Nanobody variants against the Fe2OG dioxygenase domain of prolyl 4-hydroxylase

The surface covered by this nanobody lies on the Fe2OG dioxygenase domain of human prolyl 4-hydroxylase subunit alpha-1. It consists mainly of beta strands and adjoining loops, and is rich in aromatic and aliphatic residues. All structures and outcomes described here are computational predictions, and none was tested by experiment.

Target sequence: TAEELQVANYGVGGQYEPHFDFARKDEPDAFKELGTGNRIATWLFYMSDVSAGGATVFPEVGASVWPKKGTAVFWYNLFASGEGDYSTRHAACPVLVGNKWVSNKWLHE

Starting nanobody sequence: DVQLVESGGGLVQPGGSLRLSCAASGFTIINYVMGWFRQAPGKEREFIGAITARNGIRYYAVSEKGRFTISRDNSKNTLYLQMNSLRPEDTAVYYCAAGPSGRLTPYDEDFDYWGQGTLVTVSS

Co-folded model of the target and the binder:
Amino acid sequence: TAEELQVANYGVGGQYEPHFDFARKDEPDAFKELGTGNRIATWLFYMSDVSAGGATVFPEVGASVWPKKGTAVFWYNLFASGEGDYSTRHAACPVLVGNKWVSNKWLHE
Amino acid sequence: DVQLVESGGGLVQPGGSLRLSCAASGFTIINYVMGWFRQAPGKEREFIGAITARNGIRYYAVSEKGRFTISRDNSKNTLYLQMNSLRPEDTAVYYCAAGPSGRLTPYDEDFDYWGQGTLVTVSS
Repeated sequence: TAEELQVANYGVGGQYEPHFDFARKDEPDAFKELGTGNRIATWLFYMSDVSAGGATVFPEVGASVWPKKGTAVFWYNLFASGEGDYSTRHAACPVLVGNKWVSNKWLHE
Repeated sequence: DVQLVESGGGLVQPGGSLRLSCAASGFTIINYVMGWFRQAPGKEREFIGAITARNGIRYYAVSEKGRFTISRDNSKNTLYLQMNSLRPEDTAVYYCAAGPSGRLTPYDEDFDYWGQGTLVTVSS
């Protein structure tokens, strides 16, 4: 199953600190109201180009993805065992010039 | 002696499917960003998608979302492109490419090694 597509806008200075999209074991009620399991996978869609800043970074693996309109990133949040993959910790770097429009689609177990 | 060899191209009818393979030698694909590009006759080479070293984060051109899937088999040192719901405009030479870890970009300048390509023709 999937959550509704969520749209976000980041203006200059907009950012999002490092986080996971999956619920950790100490967060047992994270998806209670949705009536679904944990977030197995994430699609992140870039809806705009960003002139400066605004990268999505995965610090555990040293990867970065720069906003390019019409591209998308996909990753699995959980291992096949159902355990969270902590290498998927990611952040949105500050937008320096421009506007960052993104949308997310979270797929559930 | 780094080498990438694509295979699996051919003639397919619209709506059909193909799986392309890219066998790598001289390096271990799990340590690289691996990508797929294509070039239709008379057109610029265009990005399809890529997969990061190690954890396998996938990056796709949105126009190909849901039709094309990148995967790899590390035991065979082989990258795959599964193409479904093929259309005549997917006719192109398909290239496998390898680049350094750490940056996932749609730009062919960021990939160091390239295969020779495999032709896919989508026609009735």

Residues are numbered sequentially along each chain, not by an antibody scheme. Each step applied a pair of binder edits to the best design so far.

Step 1 combined I57T and G102R. Ile57, in CDR2, had rested against target Phe58 and Trp75, while Gly102, in CDR3, shared a backbone hydrogen bond with target Ser64. Predicted affinity was much lower, and the variant could not be placed reliably on the target. Threonine, being smaller and more polar, may cover the aromatic rings poorly, although the arginine could also be responsible.

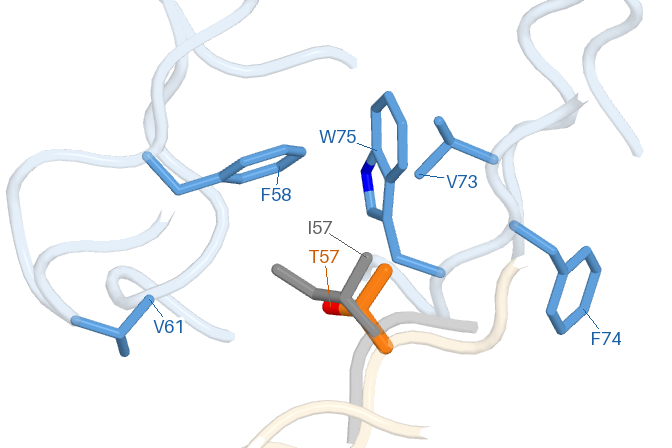
I57T laid onto the starting pose near target Phe58 and Trp75, with the old side chain gray, the new one orange and target residues blue. The close-ups each come from a single predicted structure, whose polar contacts are dashed; only those that persist from model to model count as bonds in the text.

Step 2 introduced N55H and L104F. Asn55 had touched target Val61, and Leu104 lay against target Val65 while its backbone bonded to that of target Ser64. The pair was predicted to be damaging. No dependable binding geometry emerged, so crowding by the larger rings is only a possibility.

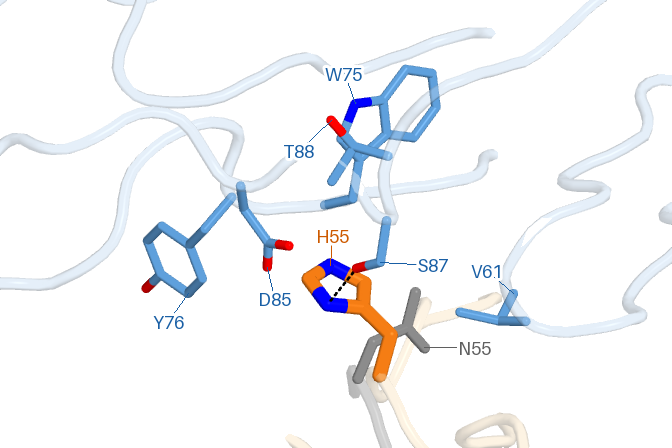
N55H beside target Val61, Trp75 and Ser87.

Step 3 changed the same neighbors of target Val61 and Val65 through N55F and L104G. Predicted affinity was far lower, and the binder's position was uncertain. Glycine removes a hydrophobic side chain and can loosen a loop, while phenylalanine may be too large for position 55.

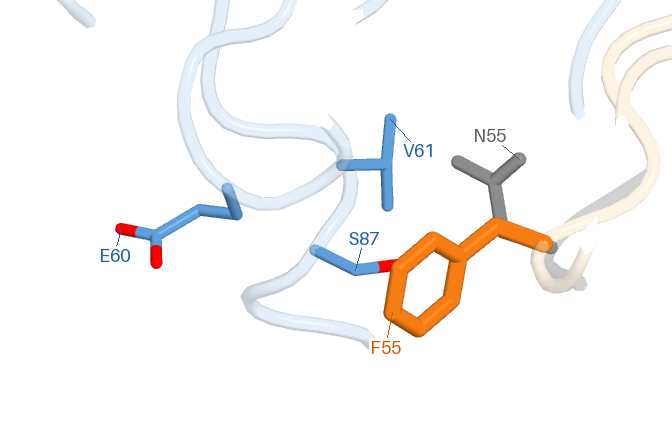
N55F overlaid on the starting pose, with target Glu60, Val61 and Ser87.

Step 4 paired Y59F with G102K. Tyr59 had contacted target Val65, Thr71, Ala72 and Val73 and hydrogen-bonded to Thr71, while Gly102 bonded to the backbone of target Ser64. The edits were predicted to be severely damaging and yielded no trustworthy complex. The effect of losing the tyrosine hydroxyl could not be separated from that of adding a long, charged lysine.

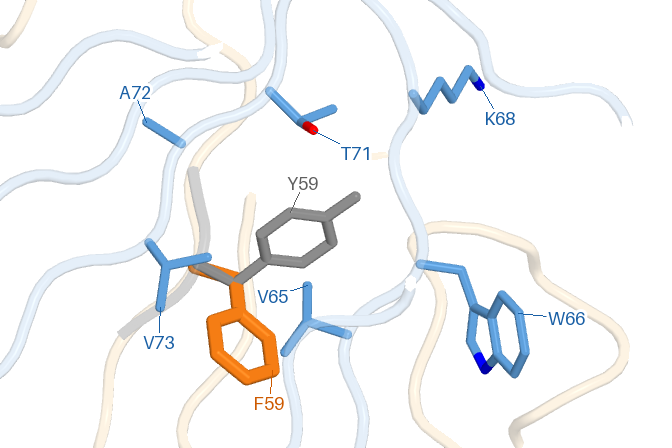
Y59F among target Val65, Thr71, Ala72 and Val73.

In step 5, I57W replaced the isoleucine against target Phe58 and Trp75, and Y107W replaced a tyrosine that only grazed target Lys68. Predicted affinity was much lower, with no settled binding mode. Tryptophan is hydrophobic, but its broad ring may not fit the space that isoleucine occupied.

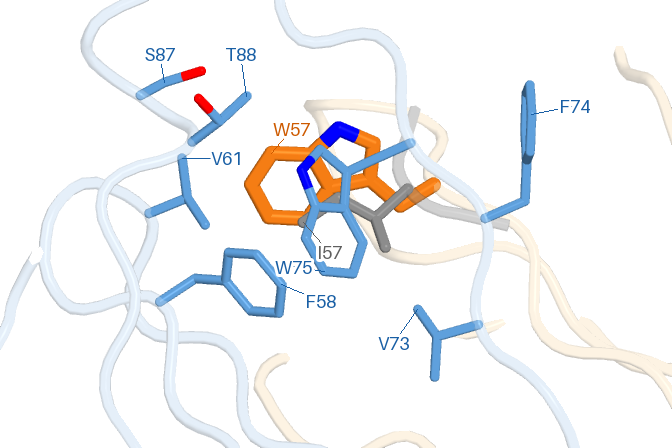
I57W near target Phe58, Phe74 and Trp75.

Step 6 made R54H and G102S, at an arginine in marginal contact with target Val61 and the glycine paired with target Ser64. This was predicted to be highly damaging. The modelled complex was too uncertain for its contacts to explain why.

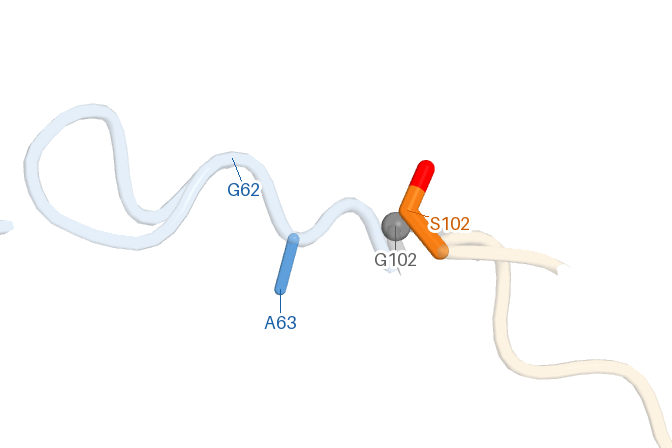
G102S next to target Gly62 and Ala63.

Step 7 joined I57Y with R58I. Beside the contact of Ile57 with target Phe58 and Trp75, binder Arg58 had lain along target Phe74 and formed a backbone hydrogen bond with it. Predicted affinity was far lower, and no reliable placement was found. As with tryptophan, a rigid ring at position 57 may have been a poor substitute for isoleucine.

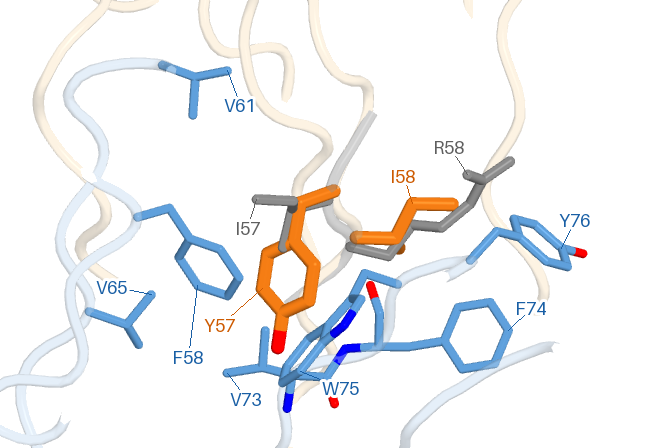
I57Y and R58I laid onto the starting pose, with target Phe58, Phe74 and Trp75.

Step 8 combined N55A with R58I, changing the asparagine against target Val61 and the arginine against target Phe74. Predicted affinity was much higher, and both edits were carried forward. Ala55 still touched target Val61, and binder Arg54 gained a hydrogen bond to that valine's backbone. Ile58 kept the backbone bond to target Phe74 but lost the packing, and binder Tyr59 lost contact with target Ala72 and Val73. A small nonpolar residue may suit the space beside the valine better than asparagine, though neither edit was tested alone.

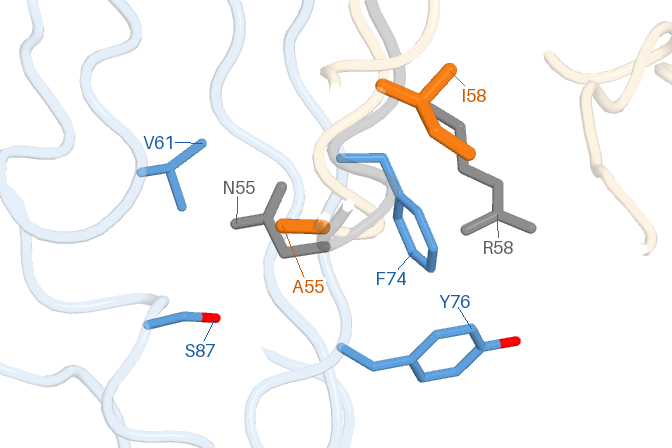
R58I and N55A with target Val61, Phe74, Tyr76 and Ser87.

Step 9 applied R54W and G102M to this design, in which Arg54 and Gly102 bonded to the target backbone at Val61 and Ser64, respectively. The pair was predicted to be strongly damaging. Trp54 made no lasting contact, and Met102 leaned on target Val61 without the bond to Ser64. Binder Leu104 also lost its bond to that serine, suggesting that the new hydrophobic contact could not repay the disrupted backbone pairing.

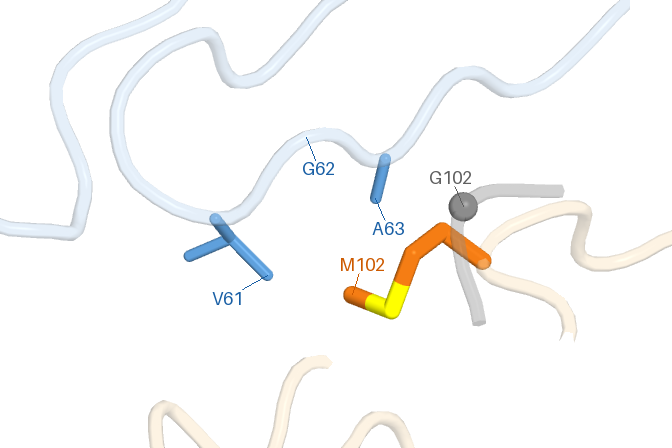
G102M beside target Val61, Gly62 and Ala63.

Step 10 made I58R and R103H. Ile58 had held target Phe74 through the backbone alone, and Arg103 only brushed target Ser64 and Trp66. The edits were predicted to be advantageous, and this became the best design so far. Arg58 again lay against target Phe74, while His103 hydrogen-bonded to target Ser64 and packed against Trp66; binder Arg54 lost its bond to target Val61. Either edit may have helped, since arginine's long chain can cover an aromatic face and histidine offers both a flat ring and polar atoms.

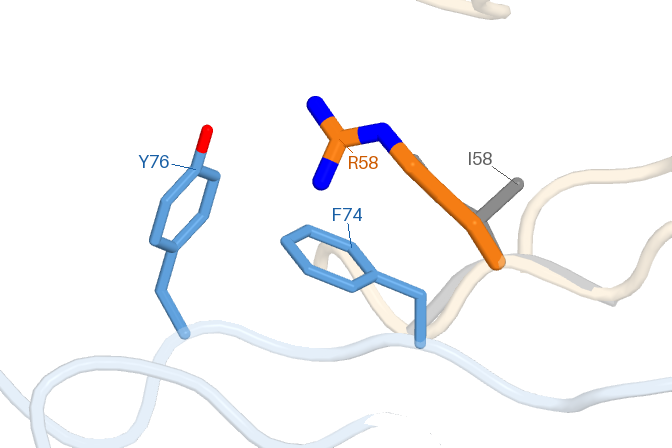
I58R alongside target Phe74 and Tyr76.

Step 11 introduced T52F and Y59M. Thr52 had touched target Val61, while Tyr59 contacted target Val65 and Thr71 and hydrogen-bonded to the latter. Predicted affinity was about the same, and the edits were not kept. Phe52 reached target Ala63 as well as Val61, Met59 retained the packing without the hydrogen bond, and binder Lys65 met target Trp43 and Phe45. The bond may be dispensable, or the added contacts may have offset its loss.

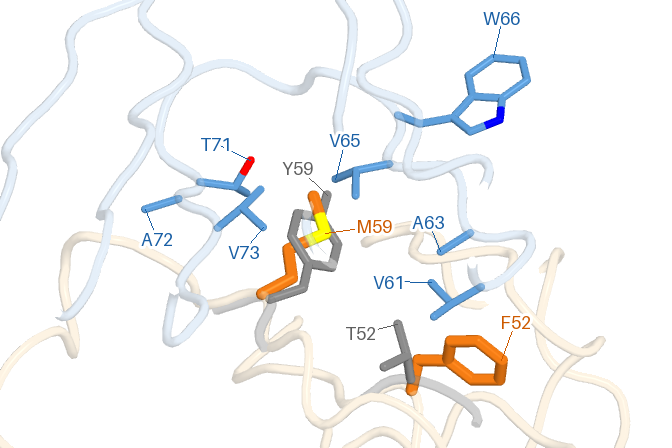
Y59M and T52F with target Val61, Ala63, Val65 and Thr71.

Step 12 paired V33L, at a CDR1 residue with no persistent target contact, with A55H, at the alanine against target Val61. Predicted affinity was much lower. Leu33 stayed out of contact, while His55 kept target Val61 and added packing and a hydrogen bond with target Ser87. However, binder Gly102 and Leu104 lost their backbone bonds to target Ser64, and binder Val62 parted from target Ala72. Bulk at position 55 may have shifted the binder, consistent with steps 2 and 3, although an indirect effect of Leu33 was not excluded.

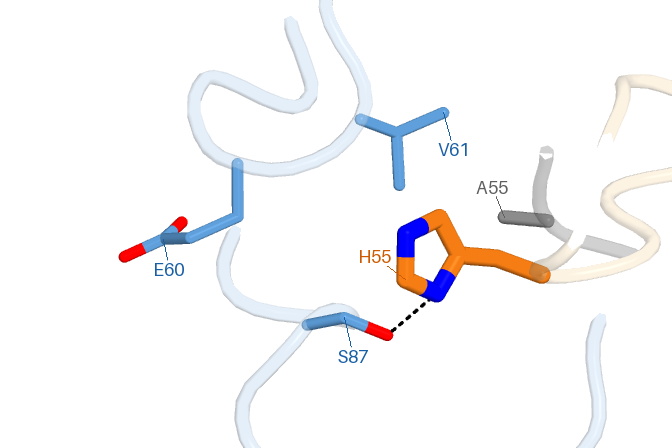
A55H near target Glu60, Val61 and Ser87.

Step 13 combined G56A and L104G. Gly56 had skimmed target Phe74 and Trp75, and Leu104 engaged target Ser64 and Val65. The combination was predicted to be severely damaging, and the binding geometry was left unresolved. Removing the leucine's hydrophobic contact was a plausible cause, as was restricting the CDR2 backbone at the former glycine.

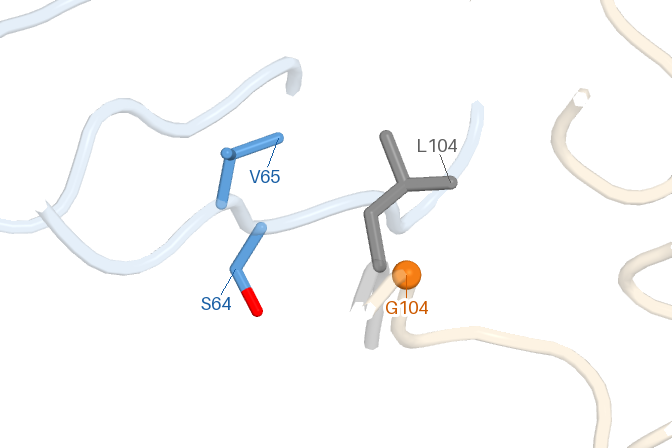
L104G opposite target Ser64 and Val65.

Step 14 made G56L and L104F, again at the glycine near target Phe74 and Trp75 and the leucine on target Val65. Predicted affinity was far lower. Leu56 reached target Val61 and Ser87, and Phe104 preserved the leucine's packing and backbone bond. The contacts therefore did not explain the result, which might reflect strain in either loop.

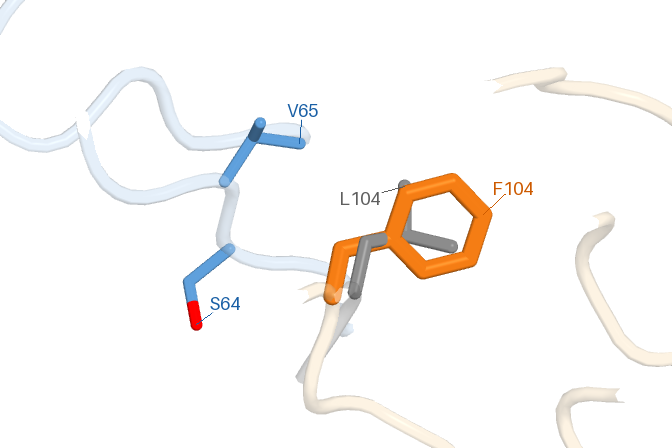
L104F facing target Ser64 and Val65.

In step 15, R58L and Y59L replaced the arginine along target Phe74 and the tyrosine against target Val65 and Thr71. The pair was predicted to be tolerated, without clear gain, and was not carried forward. Leu58 kept both the packing and the backbone bond, while Leu59 kept the packing but not the bond to target Thr71. Binder Arg54 regained its bond to target Val61, and binder Val62 touched target Phe45. Nonpolar surface seemed to supply much of what these positions needed.

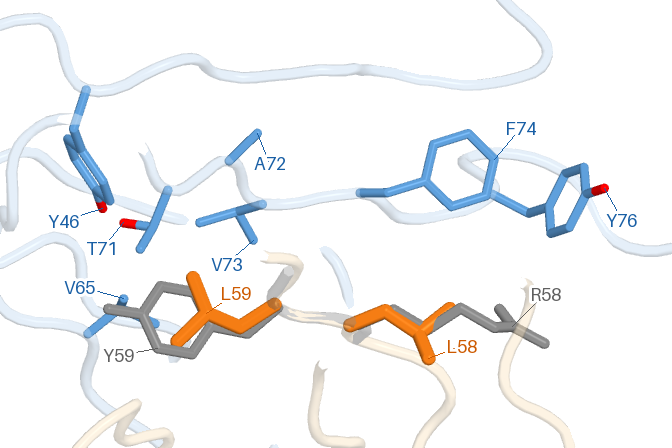
Y59L and R58L with target Val65, Thr71 and Phe74.

Step 16 joined Y59H with Y107E. Tyr59 had engaged target Val65 and Thr71, whereas Tyr107 scarcely reached target Lys68. Predicted affinity was lower. Yet His59 kept the tyrosine's interactions and added target Ala72, Glu107 formed a salt bridge with target Lys68, and binder Lys65 touched target Phe45. These contacts did not account for the loss; the cost of stripping water from more polar side chains may have outweighed them.

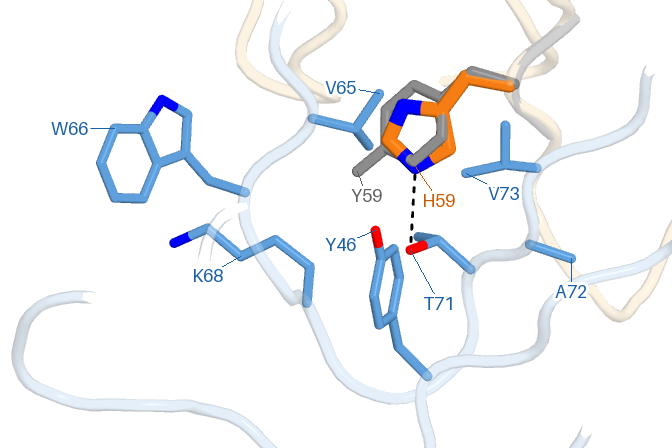
Y59H among target Val65, Lys68, Thr71 and Ala72.

Step 17 introduced Y59R and L104D. Both original residues had rested on target Val65, with Tyr59 also bonded to target Thr71 and Leu104 to target Ser64. The edits were predicted to be highly damaging, and no credible complex was obtained. Charged groups are costly to bury and probably suited the surroundings of this valine poorly.

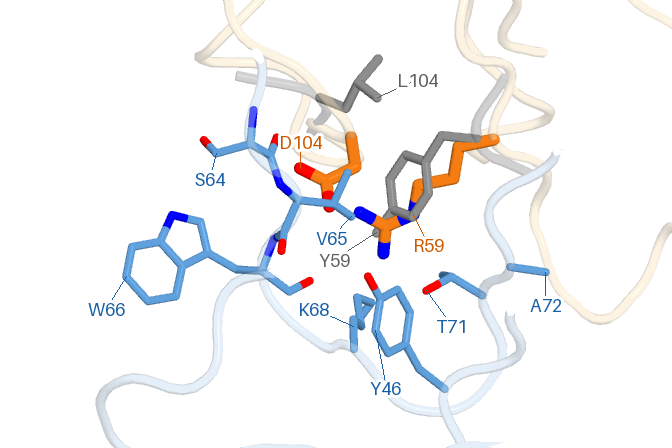
Y59R and L104D overlaid on the earlier design's pose, with target Ser64, Val65 and Thr71.

Step 18 made G102T and H103L. Gly102 had paired with the backbone of target Ser64, while His103 bonded to that serine and lay against target Trp66. Predicted affinity was essentially unchanged, and the edits were not retained. Thr102 kept the backbone pairing and added a hydrogen bond to target Ser64, Leu103 made only glancing contact, and binder Lys65 met target Phe45. Gains may have balanced the losses at position 103, and glycine was evidently not essential at 102.

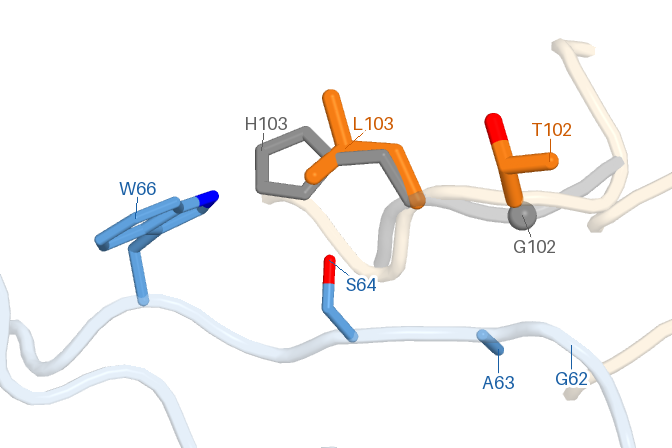
G102T and H103L beside target Ala63, Ser64 and Trp66.

The best design overall came from step 10. With Arg58 restored, it differed from the start only by N55A and R103H. Its predicted affinity was much higher than that of the start, and its interface was modelled with moderate confidence.

Final nanobody sequence: DVQLVESGGGLVQPGGSLRLSCAASGFTIINYVMGWFRQAPGKEREFIGAITARAGIRYYAVSEKGRFTISRDNSKNTLYLQMNSLRPEDTAVYYCAAGPSGHLTPYDEDFDYWGQGTLVTVSS

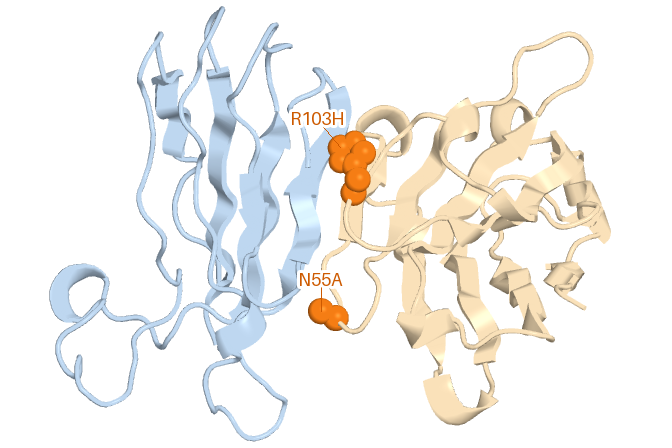
The whole final complex, with the target pale blue, the binder pale orange and the side chains changed by N55A and R103H as orange spheres.

Because edits came in pairs, preferences at single positions remain inferences. The predictions favor a binder that pairs its backbone with the target's: binder Arg58, Tyr60 and Val62 with target Phe74, Ala72 and Gly70, respectively, and binder positions 102 and 104 with target Ser64. Around that frame, they favor a small alanine at 55 against target Val61, isoleucine at 57 against target Phe58 and Trp75, histidine at 103 against target Ser64 and Trp66, and leucine at 104 against target Val65. They allow arginine or leucine at binder position 58, tyrosine, methionine or leucine at 59, and glycine or threonine at 102.

The predictions argue against rings at binder position 55, replacement of Arg54, Gly56, Ile57 or Leu104, long side chains at 102, and charges facing target Val65. Serine at 102 also appeared in a poor variant, so small size alone is no guarantee there. Added side-chain contacts were not favored when they came at the expense of backbone pairing with target Ser64.